# Recognizing a strand edge on a DUF1508 domain-containing protein

An exposed β-strand offers backbone hydrogen bonds to almost any strand that lines up beside it, so selective recognition falls to the surrounding side chains. On this target, a DUF1508 domain-containing protein from Alphaproteobacteria, those side chains mix acids, bases and aromatic rings, and a binder must accommodate them all at once. Every structure and every effect on binding described here comes from computation, not experiment.

Target: MDPSHGKRRVLHSLESAERDRCVDIFMRPDGSFGFEAYRKDGEDGRGWYAIGGFEGVRYTSRLEAVAAARANVGWVDWDRHREELQNS

Starting binder: NPSESDLYFKLTTEYTSKSGNVYTITASIYDNGYVEAEVIGENGEELAFLIREKIREKVKKYPDGADPEEVRADIFKAIDEAVEELEAAQQ

The two are predicted to dock like this:
Amino acid sequence: MDPSHGKRRVLHSLESAERDRCVDIFMRPDGSFGFEAYRKDGEDGRGWYAIGGFEGVRYTSRLEAVAAARANVGWVDWDRHREELQNS
Amino acid sequence: NPSESDLYFKLTTEYTSKSGNVYTITASIYDNGYVEAEVIGENGEELAFLIREKIREKVKKYPDGADPEEVRADIFKAIDEAVEELEAAQQ
Repeated sequence: MDPSHGKRRVLHSLESAERDRCVDIFMRPDGSFGFEAYRKDGEDGRGWYAIGGFEGVRYTSRLEAVAAARANVGWVDWDRHREELQNS
Repeated sequence: NPSESDLYFKLTTEYTSKSGNVYTITASIYDNGYVEAEVIGENGEELAFLIREKIREKVKKYPDGADPEEVRADIFKAIDEAVEELEAAQQ
């Protein structure tokens, strides 16, 4: 668990088409960026849990983290979110 | 006005209500407790207002940080409540 987990700024949270997964692109308190994939708890319905193991990788810019997320997370319609990702 | 450096949590969802109405919702929470919502869909401006109000009610607990999973759950609960209220009013 990243010790800064509860202090992240989640700059984008984007869902899969099935809405059972999402990807967060975030900034840590130290100014580095990252991303992580989550799956919804189907039985409980209350929370999301990490499934990707990506959050340990640090990027120096938001756009680098976005590019890495896009390269590693194929179940998000990234083109649909282009305007948000551009303007954040 | 908020800036990118003040953004705390931004979420975009393609939300389908129990009635089958589809909304594209973007919710943004800022460090100072300011909340924005953008909604594409029927009655989108009214739904955006309700979502902002319900998110504001929940975010008071975040000044010392919260796990992203908790914030996401609170946003979706706010959206659920706002959509239910809007659609009940449309009956």

The 91-residue binder pairs its first strand with target Val10 and Ser13, while its second helix lies against target Cys22, Asp24, Tyr38 and Trp48. Each round edits the baseline, the best design so far, and is judged against it.

## Round 1: Phe76Asn

The predicted affinity of the Phe76Asn variant comes out far ahead of the baseline. On the second helix, phenylalanine only grazes target Glu15, Arg19 and Trp48. Asparagine hydrogen-bonds to Glu15 and Arg19, probably because an amide can both donate to an acid and accept from a base. Binder Thr12 also gains backbone pairing with Glu15. The edit is kept.

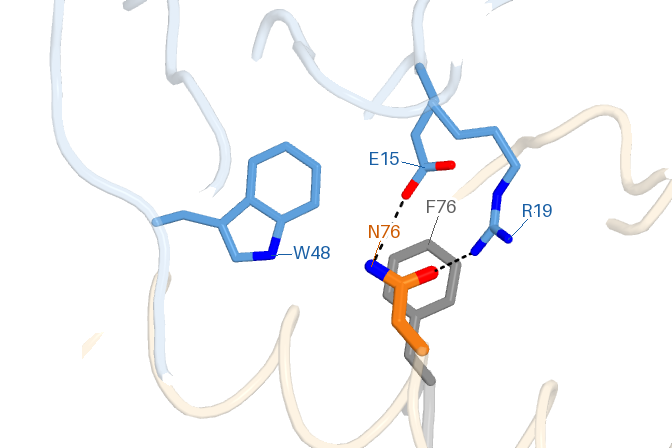
Phe76Asn, with the old side chain gray, the new one orange, and target Glu15, Arg19 and Trp48 blue. Only one of the repeated predictions is pictured each time, with dashes for its possible hydrogen bonds; only those that persist from model to model count as bonds in the text.

## Round 2: Leu11Phe

Under Leu11Phe, modelled binding is worse. This first-strand side chain shifts its packing from target Ser13 to Glu15, which loses its hydrogen bonds to binder Thr12 and Asn76. The ring may crowd that polar network, and leucine stays.

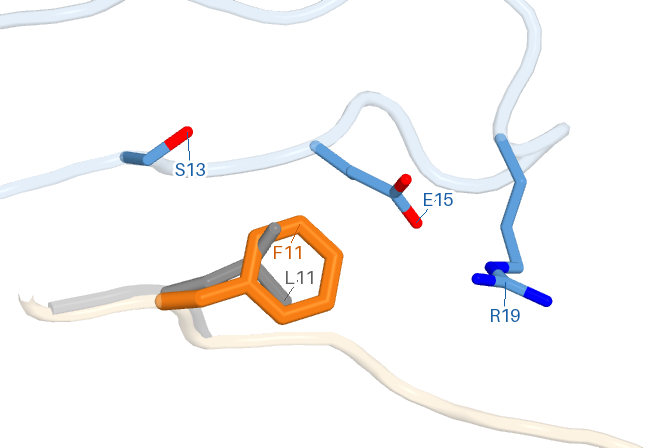
Leu11Phe beside target Ser13, Glu15 and Arg19.

## Round 3: Phe9Val

Computed affinity after Phe9Val is greatly reduced. From the first strand, phenylalanine covers target Val10 and Ser13. Valine may be too short to do so, though the variant cannot be reliably placed on the target. The edit is dropped.

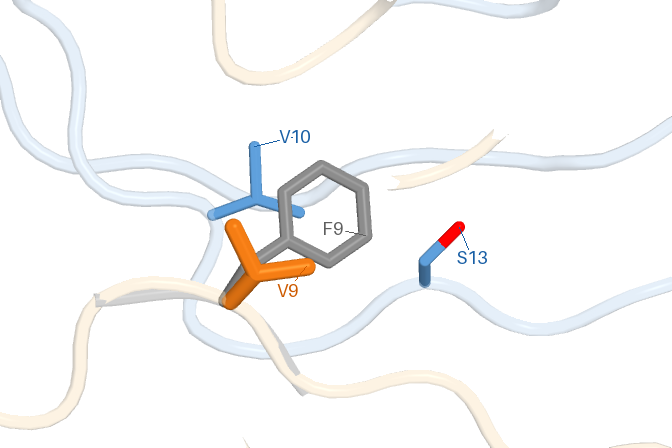
Phe9Val laid onto the baseline pose, with target Val10 and Ser13.

## Round 4: Thr12Asp

The Thr12Asp variant, modelled with the target, appears a much weaker binder. The strand's backbone pairing survives, but threonine's hydrogen bond to target Glu84 gives way to a carboxylate near that acid. Repulsion plausibly outweighs a new salt bridge from binder Lys10 to Glu84. Threonine stays.

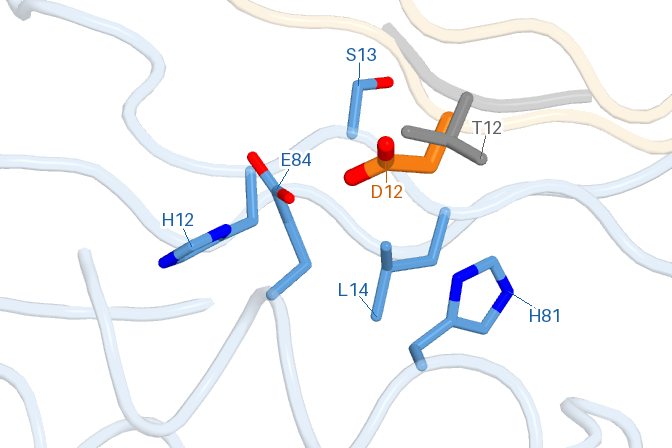
Thr12Asp among target Ser13, Leu14, His81 and Glu84.

## Round 5: Thr13Tyr

Thr13Tyr is predicted to make a far poorer binder. This strand threonine hydrogen-bonds to target Glu15 and Arg19, whereas tyrosine merely rests against them. Binder Thr12 and Asn76 also lose bonds to this pair, suggesting that the ring disturbs its neighbours. It is discarded.

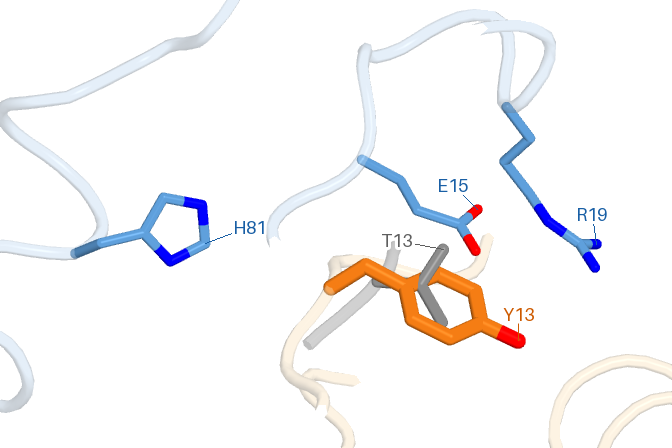
Thr13Tyr with target Glu15, Arg19 and His81.

## Round 6: Thr13Leu

Set against the baseline, Thr13Leu comes out behind in computed affinity. Leucine still contacts target Glu15 but has no hydroxyl for bonding to it or Arg19, a likely cost. Contacts with target His5 also lapse. The baseline stands.

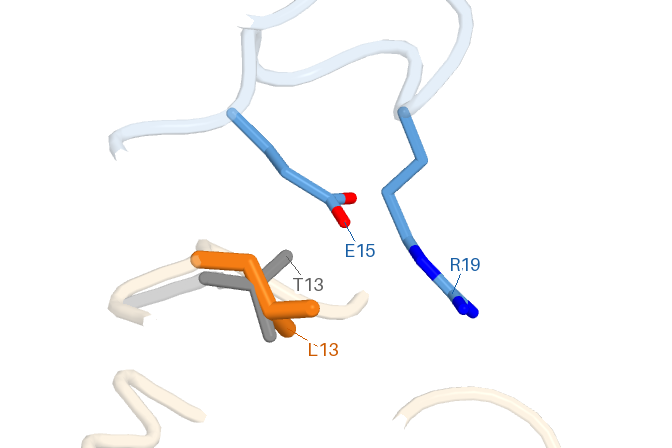
Thr13Leu beside target Glu15 and Arg19.

## Round 7: Glu69Asn

Under Glu69Asn, predicted binding is better. This second-helix position stays against target Tyr38 and Trp48 and trades a hydrogen bond to His5 for one to the Trp48 backbone, while binder Asp67 takes over bonding to His5. A short, neutral amide may suit these aromatic surroundings better than a carboxylate. The edit is kept.

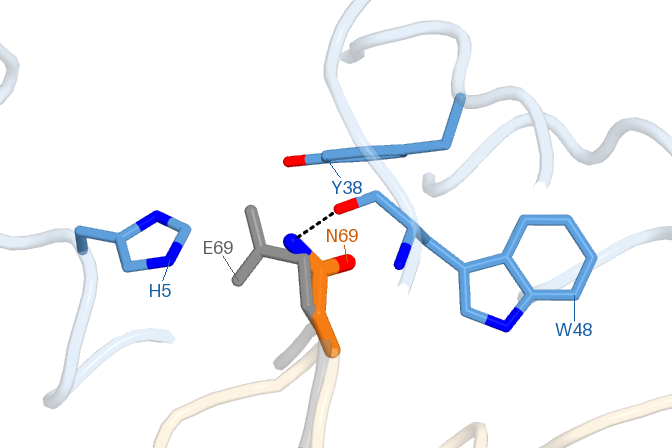
Glu69Asn with target His5, Tyr38 and Trp48.

## Round 8: Asp6Glu + Thr13Leu + Glu14Thr

Modelled affinity after Asp6Glu + Thr13Leu + Glu14Thr is improved. In the opening loop, Glu6 lies against target Arg9, which aspartate hardly reaches. On the strand, Leu13 again forfeits threonine's hydrogen bonds, and Thr14 gives up a salt bridge to target Arg80. These contacts do not explain the gain, and no single edit can be credited. All three are carried forward.

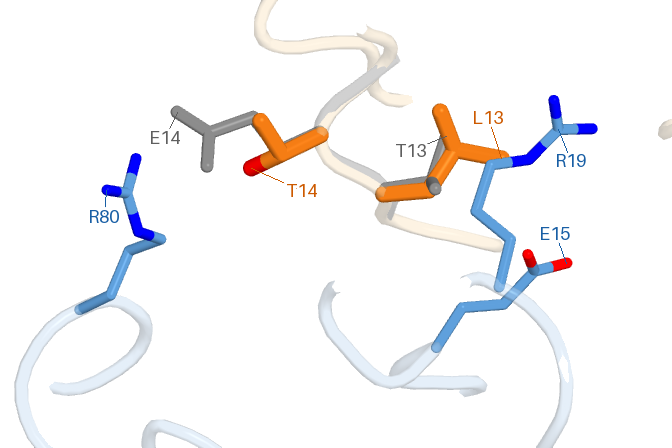
Thr13Leu and Glu14Thr with target Glu15, Arg19 and Arg80.

## Round 9: Leu7Ile + Asp31Glu + Ala66Pro

The Leu7Ile + Asp31Glu + Ala66Pro variant, as modelled, binds about as well as the baseline. These loop positions keep their roles: residue 7 holds its backbone bond to target Arg9, residue 31 its salt bridge to Arg9, and residue 66 its glancing approach to Gly6. None is adopted.

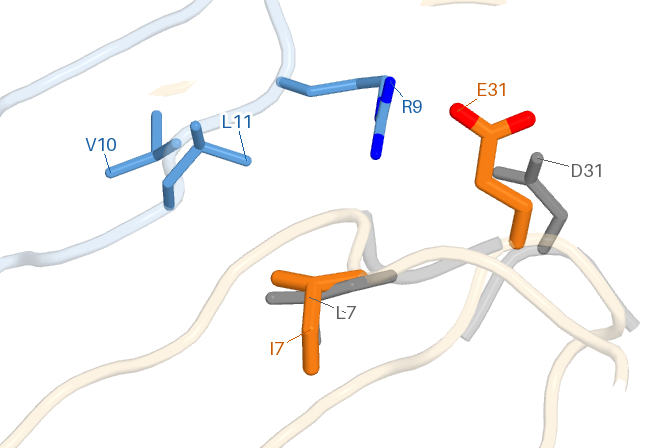
Leu7Ile and Asp31Glu near target Arg9, Val10 and Leu11.

## Round 10: Leu13Arg

Leu13Arg is expected to make a far poorer binder. Arginine adds a salt bridge to the packing against target Glu15, but brings positive charge close to Arg19, and binder Thr12 loses its backbone bond to Glu15. Repulsion and bulk probably outweigh the new ion pair. Leucine stays.

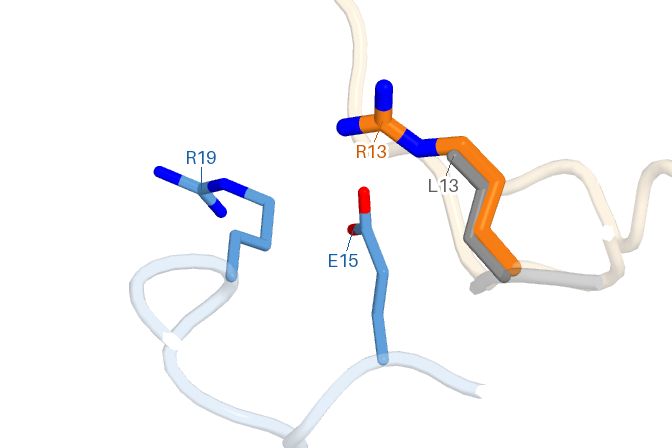
Leu13Arg beside target Glu15 and Arg19.

## Round 11: Asn69Met + Arg72Met + Asn76Asp

The computed affinity of Asn69Met + Arg72Met + Asn76Asp comes out far behind. No dependable complex emerges. The edits strip the second helix of hydrogen-bond donors for target Trp48, Ser13 and Glu15, and of the charge that pairs with Asp24. Any of these losses could matter, and the set is rejected.

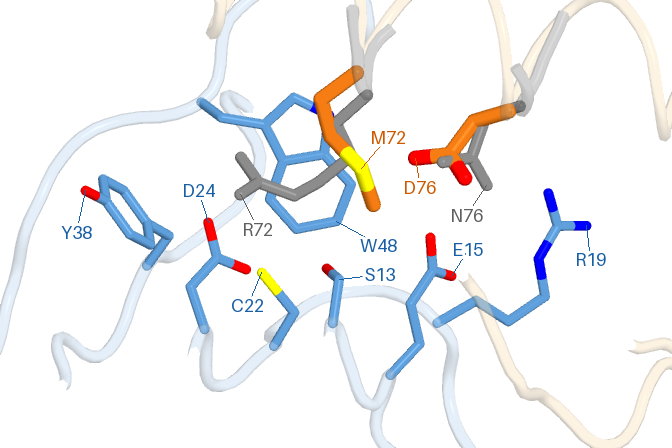
Arg72Met and Asn76Asp laid onto the baseline pose, with target Ser13, Glu15, Arg19, Asp24 and Trp48.

## Round 12: Pro68Asp

Under Pro68Asp, predicted binding is essentially unaffected. Early in the second helix, proline sits against target His5 and Arg8. Aspartate forms a salt bridge with Arg8 but approaches target Asp24, so attraction and repulsion may cancel. Proline stays.

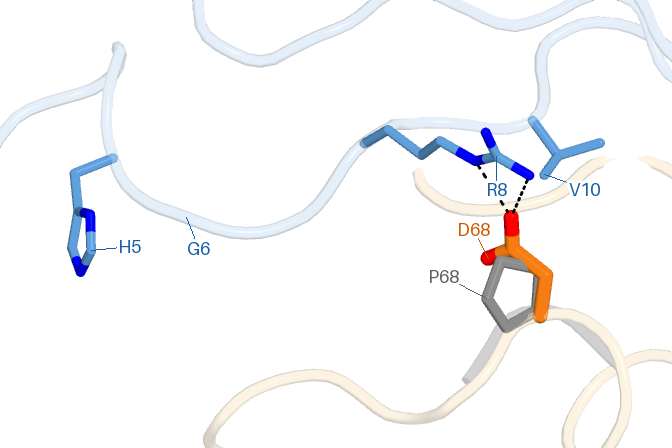
Pro68Asp among target His5, Gly6, Arg8 and Val10.

## Round 13: Asn69Ala

Expected affinity after Asn69Ala is reduced. Alanine only brushes target Trp48, losing both the bond to its backbone and the packing against Tyr38. This suggests that asparagine offers more than the absence of a negative charge, and it is retained.

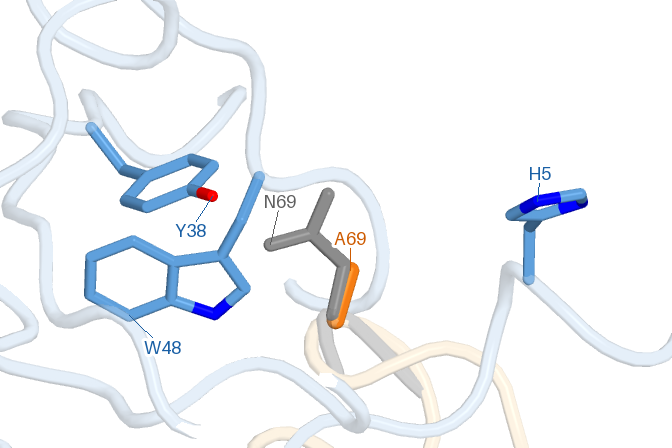
Asn69Ala with target His5, Tyr38 and Trp48.

## Round 14: Asp67Leu + Ala73Phe + Asn76Glu

The Asp67Leu + Ala73Phe + Asn76Glu variant appears a much weaker binder when modelled, and its placement is uncertain. Leu67 cannot supply the loop's side-chain bond to target His5, Phe73 adds bulk where the helix skims Arg46 and Trp48, and Glu76 would put an acid near Glu15. Their effects cannot be separated, and all are dropped.

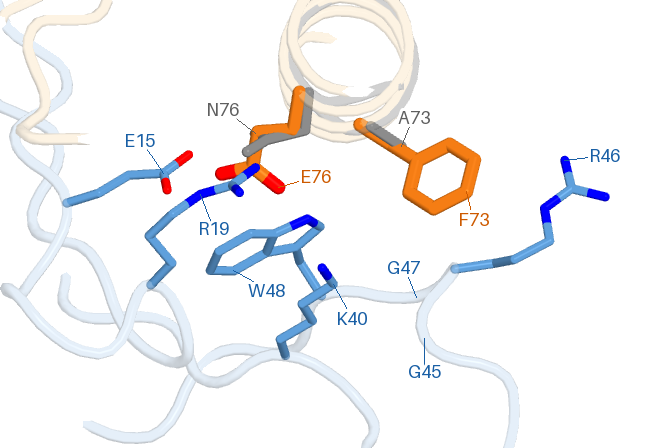
Asn76Glu and Ala73Phe laid onto the baseline pose, with target Glu15, Arg19, Arg46 and Trp48.

## Round 15: Asp80Gln

Asp80Gln is predicted to make a poorer binder. This second-helix aspartate forms a salt bridge with target Arg19, while neutral glutamine finds no lasting partner. The lost ion pair is the likely cause, and aspartate stays.

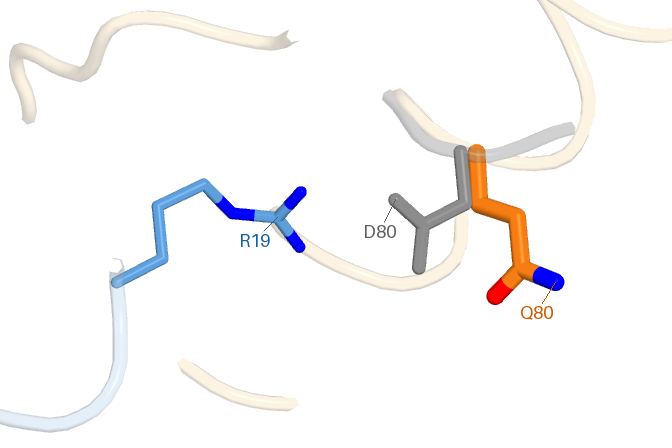
Asp80Gln near target Arg19.

## Round 16: Asn76Ile

The modelled affinity of Asn76Ile comes out behind the baseline. Like the original phenylalanine, isoleucine cannot hydrogen-bond to target Glu15 or Arg19. Binder Thr12 and Asp80 also lose their links to that pair, so the amide seems to support a wider network. Asparagine stays.

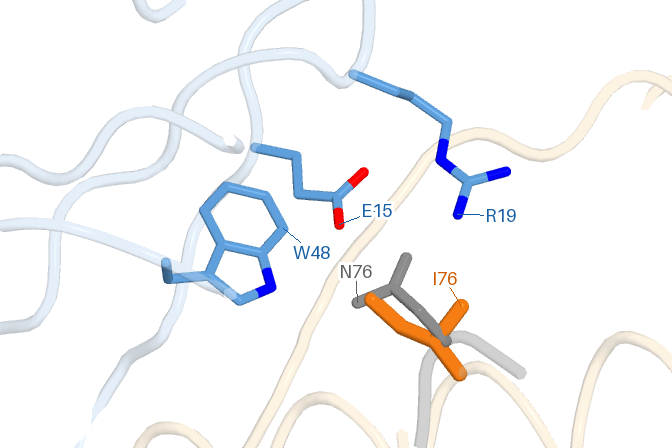
Asn76Ile with target Glu15, Arg19 and Trp48.

## Round 17: Leu7Tyr + Arg72Tyr + Asp80Gln

Under Leu7Tyr + Arg72Tyr + Asp80Gln, computed binding is far worse, with no well-defined complex. The edits enlarge a loop residue lying against target Leu11 and remove the charges paired with target Asp24 and Arg19. Asp80Gln alone costs less, which implicates one or both tyrosines. The baseline stands.

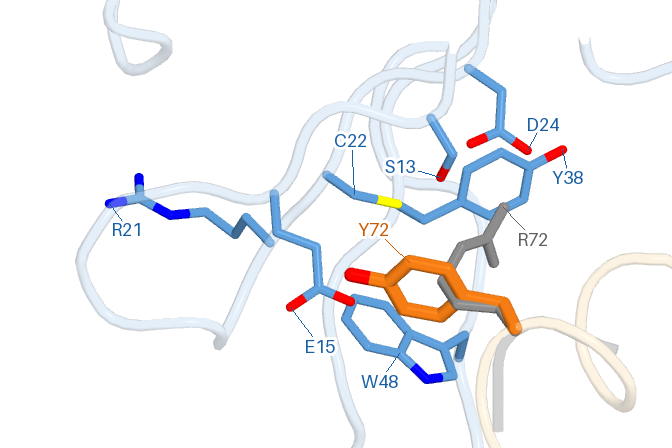
Arg72Tyr laid onto the baseline pose, with target Ser13, Cys22, Asp24 and Trp48.

## Round 18: Asp67Asn

Predicted affinity after Asp67Asn is about unchanged. The loop's hydrogen bond to target His5 disappears, while binder Tyr8 and Asp31 gain contacts with target Lys7. The His5 bond therefore seems minor or replaceable. The edit is not adopted.

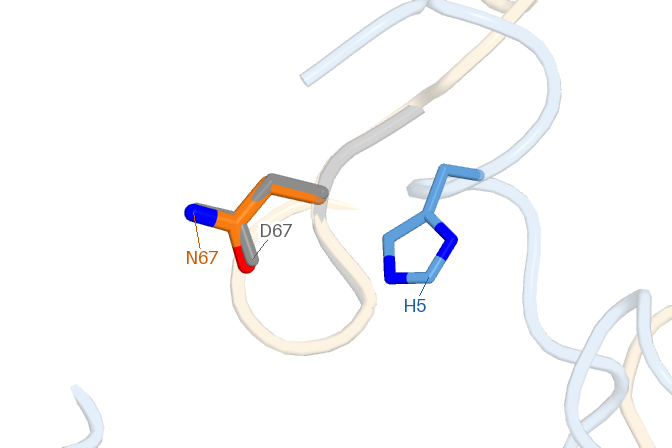
Asp67Asn near target His5.

## Round 19: Arg72Gln

The Arg72Gln variant, modelled with the target, appears a much weaker binder. Arginine hydrogen-bonds to target Ser13, lies across Cys22 and Trp48, and pairs with Asp24. Glutamine has neither its reach nor its charge, which may be why no reliable binding geometry is found. Arginine stays.

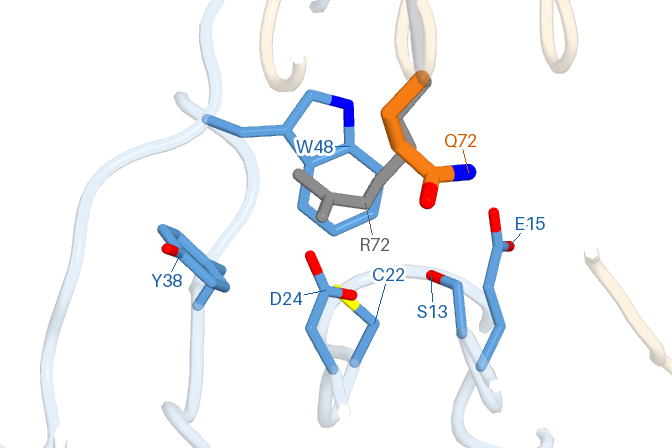
Arg72Gln laid onto the baseline pose, with target Ser13, Cys22, Asp24 and Trp48.

## The resulting design: Asp6Glu + Thr13Leu + Glu14Thr + Glu69Asn + Phe76Asn

The best design is the baseline set in round 8. Its interface is modelled with confidence, and it is predicted to bind far better than the starting binder.

Final binder: NPSESELYFKLTLTYTSKSGNVYTITASIYDNGYVEAEVIGENGEELAFLIREKIREKVKKYPDGADPNEVRADINKAIDEAVEELEAAQQ

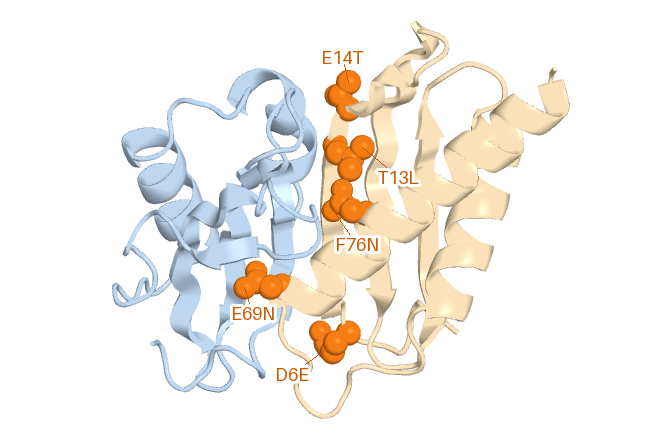
The final complex, with the target pale blue, the binder pale orange and the changed side chains as orange spheres.

## What the target asks of a binder

The predictions favor a binder strand that pairs with the target backbone from Val10 to Glu15. Along it, they prefer phenylalanine's broad surface at position 9, leucine over a ring at 11, and threonine's neutral hydroxyl at 12, facing target Glu84. Position 13 does best with a modest, uncharged side chain. Threonine beats leucine in a direct comparison, and leucine survives only as part of a combined edit.

On the binder's helix, they favor Arg72 for target Asp24 and Ser13, Asn69 for the Trp48 backbone, Asn76 between Glu15 and Arg19, and Asp80 opposite Arg19. The loops appear more forgiving of conservative changes.

The edits to avoid are those that shrink Phe9, replace Arg72, set an acid beside target Glu84, or bring bulky side chains against the target's Glu15 and Arg19. That pair of opposite charges appears best served by small polar groups that can hydrogen-bond to both.